Substitutions in a minibinder against MGM101

The target is mitochondrial genome maintenance protein MGM101 from Eremothecium gossypii.

Target sequence: AASKMAGAQAETGVVGSRLVPGYGRTLTRALGGQVLEADTEGGGHVMTEGSVDWRRSFHGLGAKPFAAPVQEELARALEPLDIEIKPDGLLYLPEIKYRRILNRAFGAGGWGLAPRSDTIVTAKLVTREYALVCHGQLVSVARGEQDYFIDTGIPTATEGCKSNALMRCCKDLGIGSELWDPVFIKKFKKEYCMERFVEHLTTKKKKKIWLRKDREVEYPYK

Starting binder sequence: MVKLSPAQRDSLERAADAFERMDLSLEGAVEVGRALGVTDPNAGKLSTPKELLKSMYDVIVRVLQ

Predicted starting complex, target first:
């Protein structure tokens, strides 16, 4: 992925020297903060005065495969009941399920999502670049995006932007890779999903939507 | 009835589309409704966040007509 060169990003959505409204008070302390890392004594680790700067670093990227137990968890097929379908037919895995897989593979606290850019707020969406770090190594960089609809919705969209970035980063770990496999998609839709003709209760527009066979058509359709 | 600027109409249309794609959170719907000065007359009677989300979506669609 080509990351935007960090120089000085002077685009819409950057407000002075701090992040957009809604960020915690610790944002105003970006200067001089010291990140503490665990000390090691007899190993190949050196405690440095600074932490890895995940805004720019590629530390550990592609260095070597994770251990076999990690690989097994990452490669495990999704449970069919965990897979959802949107009305337009797009299969997806809910965000919480990605986090559960990461926790199982790396342990809680063994992975994290670090900002790699400032938050940018355009007229219609919030966007920010994030790095997924697993067992201290950079795994993936992805730009998250989340629509917002009014200015007071920007804080909520900032959370959604982070979630979007996490799921995009998880692609590089292979999590849920079957969701992009046309053969799997066709088979899953045939076995677990159906199309239904529906009418919007208010606008009276008619269309065809996808849903799981174990679900019913819900408001606003009949 | 709320009078909508072109920008407000665009925001509501995008929110309604997002709901229909299952991309709109309850918080997002409430924020849009609040900005329009509309309240859900049934808010105190709804038992779940999902029911509230549907109610707010209904308000949005009615305003757009």
């Amino acid at each position: 992925a080509a990351s935007k060169m960090a120089g000085a990003q002077a685009e819409t959505g950057v407000v002075g020297s701090r992040l957009v409204p809604g960020y915690g008070r610790t944002l105003t302390r970006a200067l001089g903060g010291q990140v503490l890392e665990a000390d090691t004594e007899g190993g190949g680790h050196v405690m440095t005065e600074g932490s890895v700067d995940w805004r720019r670093s590629f530390h550990g990227l592609g260095a070597k495969p994770f251990a076999a137990p990690v690989q097994e968890e990452l490669a495990r097929a999704l449970e069919p009941l965990d897979i959802e379908i949107k009305p337009d037919g797009l299969l997806y895995l809910p965000e919480i399920k990605y986090r559960r897989i990461l926790n199982r593979a790396f342990g809680a606290g063994g992975w994290g999502l670090a900002p790699r850019s400032d938050t940018i707020v355009t007229a219609k969406l919030v966007t920010r670049e994030y790095a997924l770090v697993c067992h201290g190594q950079l795994v993936s960089v992805a730009r998250g995006e989340q629509d917002y609809f009014i200015d007071t919705g920007i804080p909520t969209a900032t959370e959604g932007c982070k979630s979007n970035a996490l799921m995009r980063c998880c692609k590089d770990l292979g999590i849920g890779s079957e969701l992009w496999d046309p053969v799997f998609i066709k088979k899953f839709k045939k076995e677990y999903c159906m199309e239904r003709f529906v009418e919007h209760l208010t606008t009276k527009k008619k269309k065809k939507i996808w849903l799981r066979k174990d679900r019913e058509v819900e408001y606003p359709y009949k | 009835m709320v009078k909508l600027s072109p920008a407000q109409r665009d925001s509501l249309e995008r929110a309604a589309d997002a709901f229909e794609r299952m991309d709109l959170s309850l918080e997002g719907a409430v924020e849009v409704g609040r900005a329009l000065g509309v309240t859900d007359p049934n808010a105190g009677k709804l038992s779940t966040p999902k029911e509230l989300l549907k109610s707010m979506y209904d308000v949005i669609v009615r305003v757009l007509q």

All structures and binding changes here come from a prediction model's assessment of each variant's interface, not from measurement.

Mutant 1 is p.Lys54Glu, in helix 3 of the starting binder, which serves as the initial reference. Lys54 lies against target Tyr219. The charge reversal is predicted to be tolerated, without gain, and is not kept. Glu54 still touches Tyr219 but sits near the like charge of target Glu218. A new salt bridge between binder Asp10 and target Lys124 may offset that repulsion.

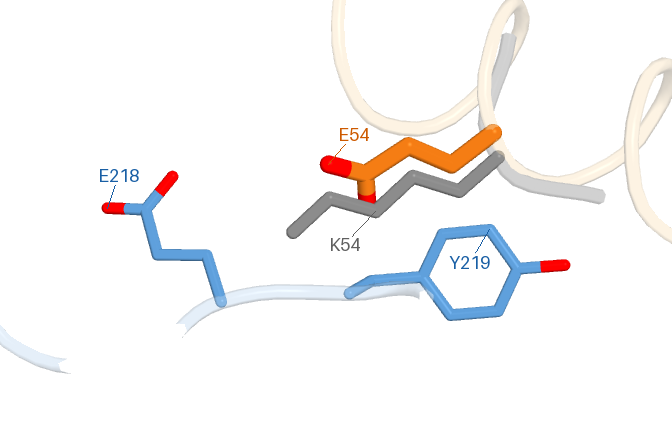
The p.Lys54Glu site, with the old side chain in gray, the new one in orange, and target Glu218 and Tyr219 in blue. Throughout, dashed lines are the polar contacts of just the one model drawn; the discussion ignores those that don't recur across predictions.

Mutant 2 is p.Glu31Phe, in helix 2. Glu31 contacts target Ile150 and hydrogen-bonds to target Thr152. Predicted affinity is about the same, and the reference stands. The model cannot place this binder with confidence, so what the ring would touch is unknown.

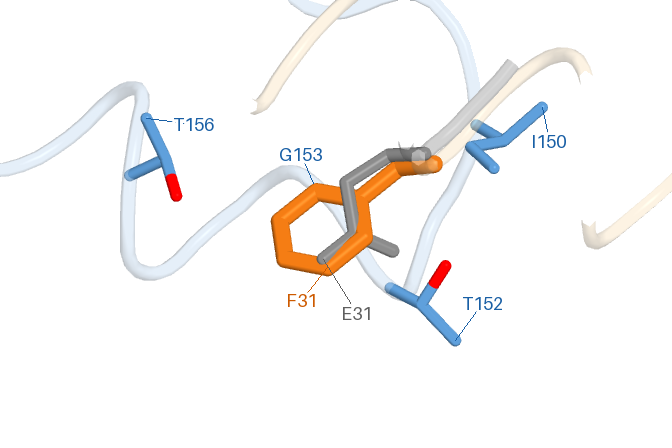
The p.Glu31Phe site with target Ile150, Thr152, Gly153 and Thr156.

Mutant 3, p.Leu52Arg, changes a helix 3 residue that has no consistent contact with the target. The substitution is predicted to stabilize the complex, and this mutant becomes the reference. Arg52 has no regular partner on the target either, but binder Met22 gains contacts with target Lys86 and Tyr92. The benefit is presumably indirect, since contacts at position 52 do not explain it.

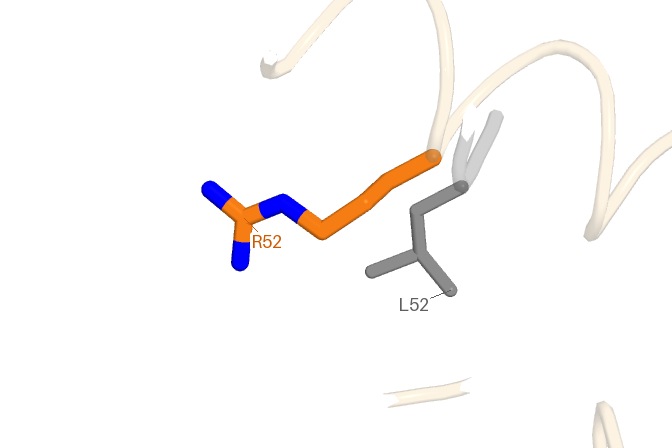
The p.Leu52Arg site, with no target residue near enough to draw.

Mutant 4 is p.Phe19Ile, in helix 1, where the phenyl ring rests on target Pro220. By the model, the mutant is far less likely to bind, and Phe19 stays. No reliable binding geometry emerges. Aromatic rings stack well on proline, and the shorter, branched isoleucine probably cannot supply the same flat surface.

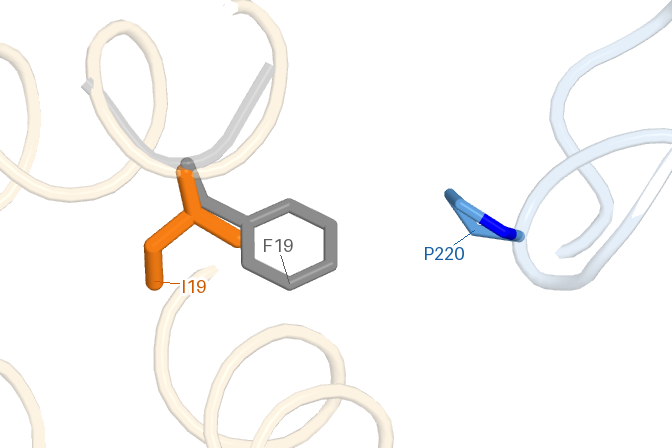
The p.Phe19Ile site with target Pro220.

Mutant 5 is p.Lys54Arg. In the current reference, Lys54 forms a salt bridge with target Glu218 and leans on target Tyr219. Predicted affinity hardly moves, so lysine is retained. Arg54 preserves both interactions, which suggests that either long, positive side chain can serve here.

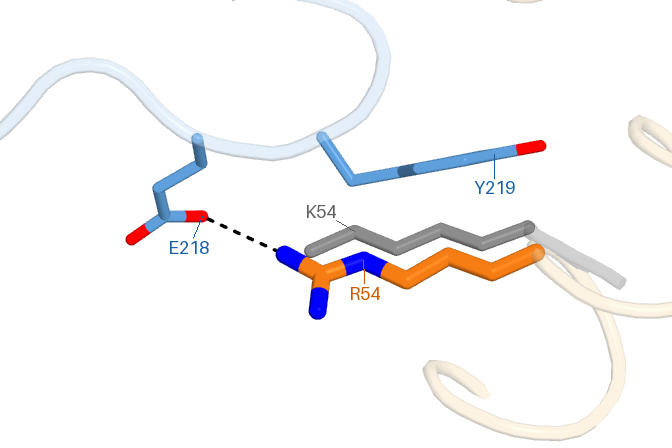
The p.Lys54Arg site with target Glu218 and Tyr219.

Mutant 6, p.Ala15Ile, enlarges a helix 1 residue that touches target Phe149. It is predicted to destabilize the complex and is dropped. The binder's placement becomes uncertain. A plausible reading is that alanine's methyl group fits a space beside the ring that is too tight for isoleucine.

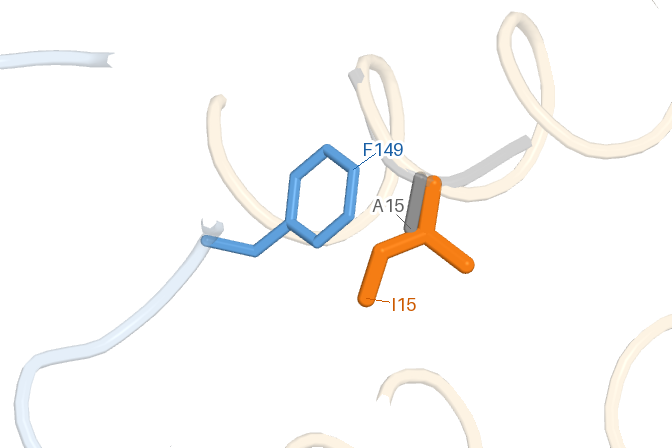
The p.Ala15Ile site with target Phe149.

Mutant 7 is p.Glu31Leu. Glu31 now hydrogen-bonds to target Thr152 and lies against target Gly153. Predicted affinity is lower, and glutamate stays. Leu31 touches Thr152 without the hydrogen bond, while binder Phe19 loses target Pro220 and binder Met22 loses target Lys86 and Tyr92. Phenylalanine also lacks a hydrogen-bonding side chain yet is tolerated in the starting binder, so these wider shifts may matter more than the missing bond.

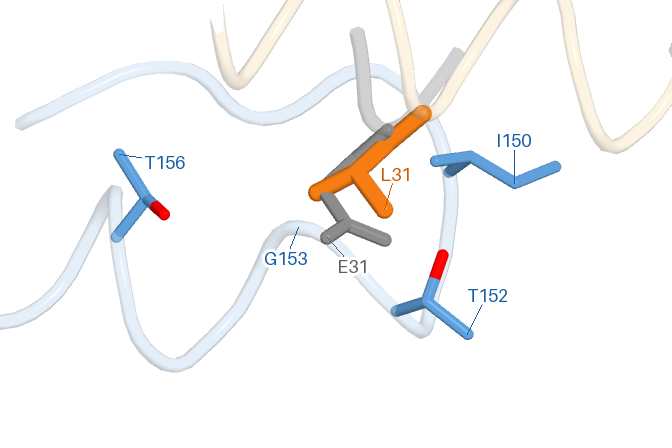
The p.Glu31Leu site with target Ile150, Thr152, Gly153 and Thr156.

Mutant 8, p.Tyr57Phe, removes a hydroxyl from helix 3. Tyr57 hydrogen-bonds to target His200 and contacts target Tyr219 and Pro220. The substitution is predicted to be neutral and is not carried forward. Phe57 keeps only the Tyr219 contact, and binder Phe19 and Leu26 also come to touch that tyrosine. The hydroxyl appears dispensable, perhaps because nearby packing compensates.

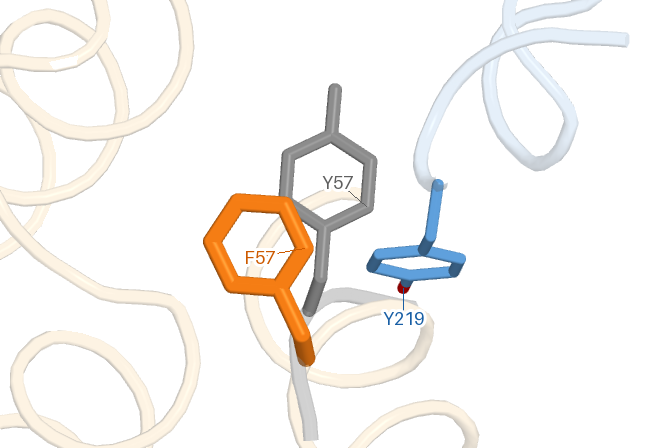
The p.Tyr57Phe site with target Tyr219, the old binder being overlaid on the new pose.

Mutant 9 is p.Asp58Val, also in helix 3. Asp58 both touches and hydrogen-bonds to target Tyr219. The model finds this mutant less likely to bind, and it is set aside. Val58 remains against Tyr219, but its side chain cannot accept a hydrogen bond. The salt bridge from binder Lys54 to target Glu218 also disappears, so a polar residue at 58 may help align this part of the helix.

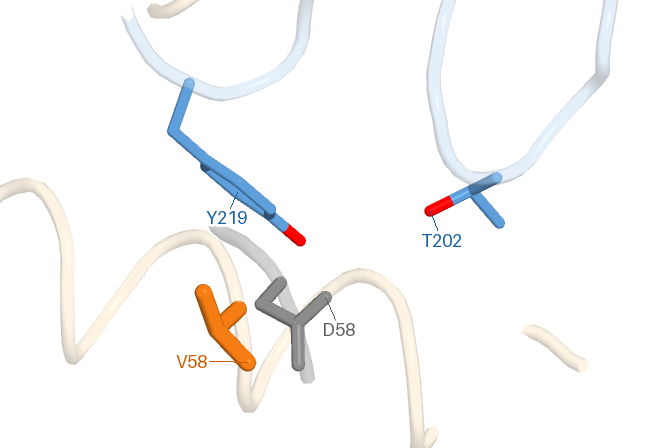
The p.Asp58Val site with target Thr202 and Tyr219.

Mutant 10 is p.Glu20Ile, in helix 1. Glu20 only grazes target Pro87, His200, Lys207 and Tyr221. The substitution is predicted to be severely damaging and is rejected. The model settles on no dependable arrangement, and such faint contacts do not readily explain so large a loss. Possibly a carboxylate suits this largely polar, partly basic patch much better than a hydrocarbon does.

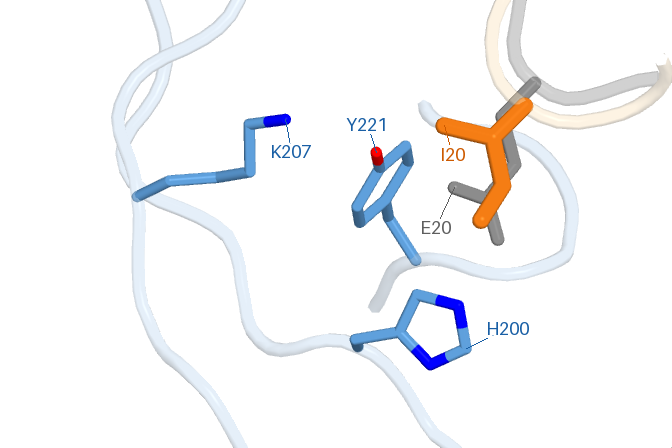
The p.Glu20Ile site with target His200, Lys207 and Tyr221.

Mutant 11 is p.Arg14Phe. From helix 1, Arg14 hydrogen-bonds to the backbone of target Tyr148 and lies along target Phe149. Predicted affinity falls sharply, and the reference is unchanged. The mutant's modelled position is too uncertain to give contacts. Arginine probably fits because it combines a flexible stem for packing with a tip that donates hydrogen bonds, which a phenyl ring cannot match.

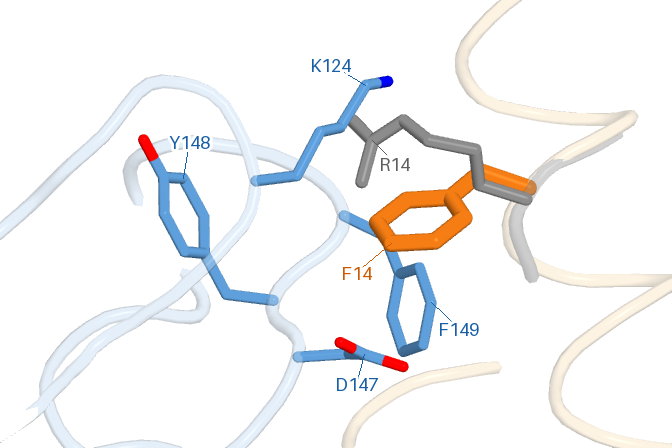
The p.Arg14Phe site with target Lys124, Asp147, Tyr148 and Phe149.

Mutant 12, p.Gly28Gln, adds a side chain in helix 2, where glycine makes only glancing contact with target Thr156. It is predicted to stabilize the complex greatly and becomes the reference, with Arg52 retained. Gln28 hydrogen-bonds to the backbone of target Asp147 and meets target Phe149, while binder Glu31 gains a hydrogen bond to Thr156. Glutamine likely spans a gap at the interface, and it may also steady the helix, as it favors helical structure more than glycine does.

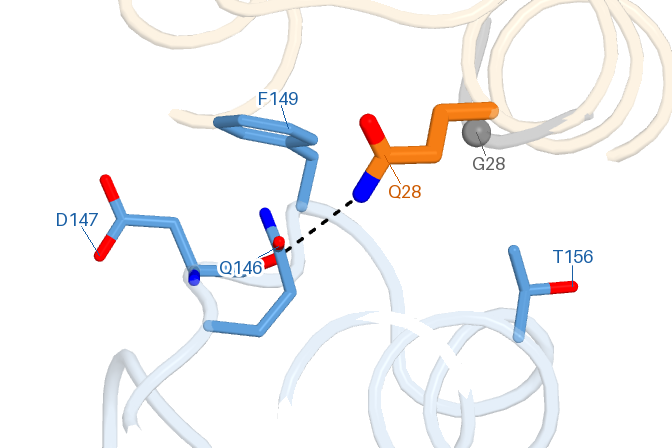
The p.Gly28Gln site with target Gln146, Asp147, Phe149 and Thr156.

Mutant 13 repeats p.Lys54Glu on the new reference, in which Lys54 pairs with target Glu218 and contacts target Tyr219. Predicted affinity is lower, so lysine remains. Glu54 stays against Tyr219 and forms a backbone hydrogen bond to it, but the salt bridge is gone, as is that between binder Asp23 and target Lys86. The starting binder has no bridge at position 54 to lose, which may be why the same substitution is tolerated there.

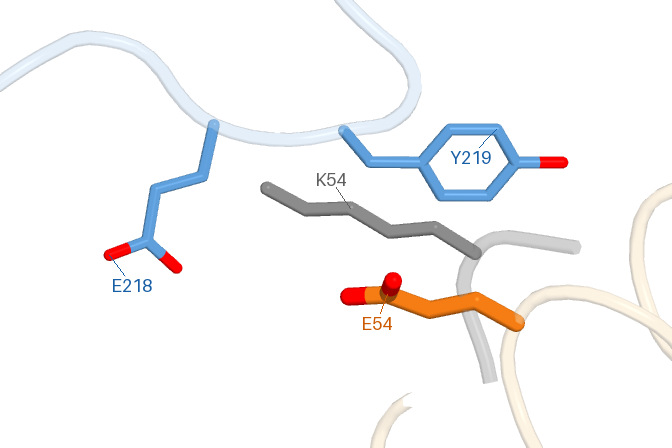
The p.Lys54Glu site in the Gln28-bearing binder, with target Glu218 and Tyr219.

Mutant 14 is p.Ala29Thr, at a helix 2 position without persistent target contact. By the model, it is much less likely to bind, and it is discarded. Thr29 does not engage the target either, yet binder Ala18 and Gln28 lose their packing with target Phe149 as other contacts form. The larger, beta-branched threonine may disturb how the binder's own helices fit together.

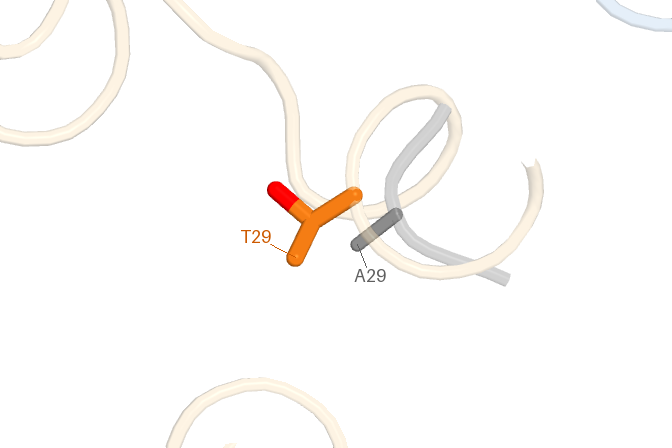
The p.Ala29Thr site, with no target residue within drawing range.

Mutant 15 is p.Met22Ile, in the loop after helix 1. Met22 lies against target Lys86, Pro87 and Tyr92. The substitution is predicted to be damaging and is not kept. Ile22 holds Lys86 and Pro87 but no longer reaches Tyr92. That loss need not be the cause, since a rigid, branched side chain may instead restrict the shape of the loop.

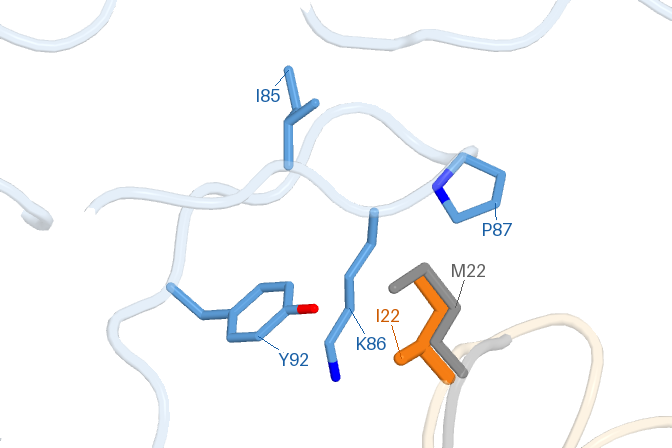
The p.Met22Ile site with target Ile85, Lys86, Pro87 and Tyr92.

Mutant 16 is p.Arg21Phe, at the end of helix 1, where arginine brushes target Lys86, Pro87 and Asp147. The complex is predicted to be less stable, and Arg21 stays. Phe21 meets target Asp88, while binder Met22 loses target Tyr92 and binder Gln65 loses target Thr202. A nonpolar ring is probably a poorer neighbor than arginine for the aspartates here.

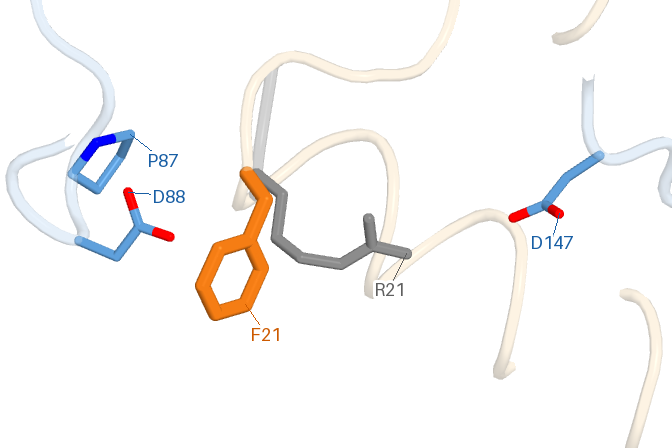
The p.Arg21Phe site with target Pro87, Asp88 and Asp147.

Mutant 17, p.Val61Ser, replaces a helix 3 residue that touches target Thr202. The model finds it about as likely to bind as the reference, which is retained. Ser61 makes no lasting target contact, but binder Asp10 pairs with target Lys124 and binder Glu20 hydrogen-bonds to target His200. Either valine's contact contributes little or these gains make up for it.

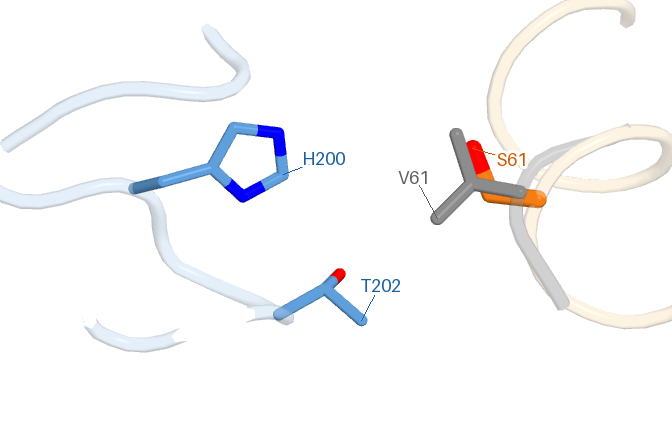
The p.Val61Ser site with target His200 and Thr202.

Mutant 18, p.Met22Gly, removes the loop side chain that contacts target Lys86, Pro87 and Tyr92. The substitution is predicted to be advantageous and is carried forward. Gly22 only skims Lys86 and Pro87. Elsewhere, binder Asp10, Phe19 and Glu20 gain interactions with target Lys124, Tyr219 and His200, respectively. Binder Ala18 and Gln28 part from target Phe149, and Gln28 loses its hydrogen bond to target Asp147. Glycine's backbone freedom may let the loop turn more easily and the binder settle differently, which would also fit the poorer result with the stiffer isoleucine.

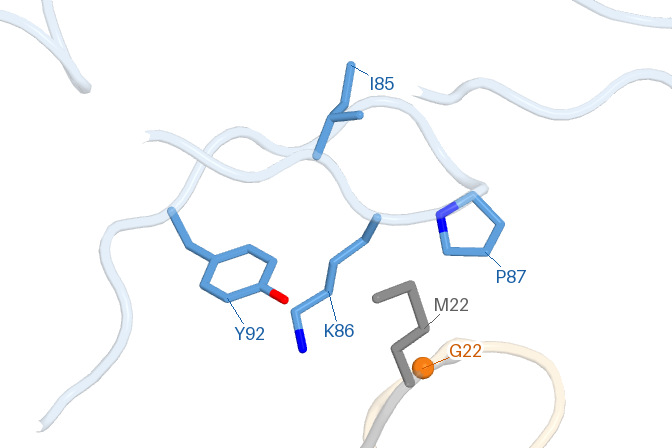
The p.Met22Gly site with target Ile85, Lys86, Pro87 and Tyr92.

The best design overall is p.Met22Gly/Gly28Gln/Leu52Arg. Its predicted affinity is far higher than that of the starting binder, and its interface is modelled with confidence.

Final binder sequence: MVKLSPAQRDSLERAADAFERGDLSLEQAVEVGRALGVTDPNAGKLSTPKERLKSMYDVIVRVLQ

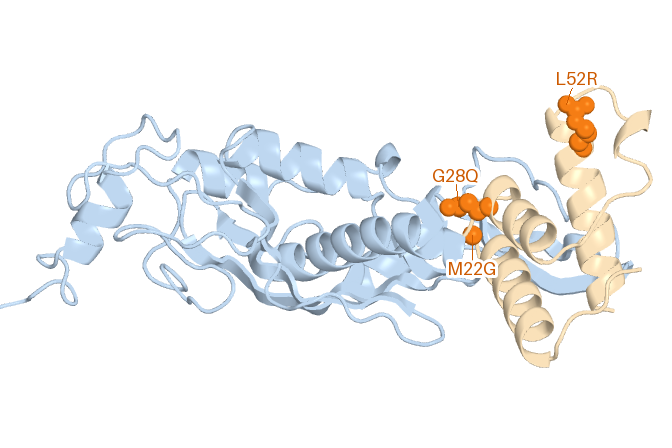
The whole final complex, with the target in pale blue, the binder in pale orange and the substituted residues as orange spheres.

The predictions favor a binder that covers two hydrophobic patches of the target. At target Phe149 and Ile150, binder Ala15, Leu24, Val32, Ala35 and Leu36 supply the nonpolar surface. Position 15 does better small, and position 14 favors arginine, which both packs and reaches the target backbone. At target Tyr219 and Pro220, the model prefers an aromatic ring at binder position 19, supported by Leu26, by tyrosine or phenylalanine at 57, and by a long, positive side chain at 54.

Around these patches, the predictions favor polar residues. In the final model, binder Glu20 hydrogen-bonds to target His200 and Tyr221, and binder Asp58 to target Thr202, while binder Asp10 and Asp23 pair with target Lys124 and Lys86. Glycine at binder position 22, glutamine at 28 and arginine at 52 are also favored, although none keeps a firm target contact in that model, so they may act through the binder's shape. The predictions argue against hydrophobic replacements at binder positions 14, 20, 21 and 58, leucine at 31, beta-branched residues at 15, 19, 22 and 29, and a negative charge at 54 when it displaces a salt bridge.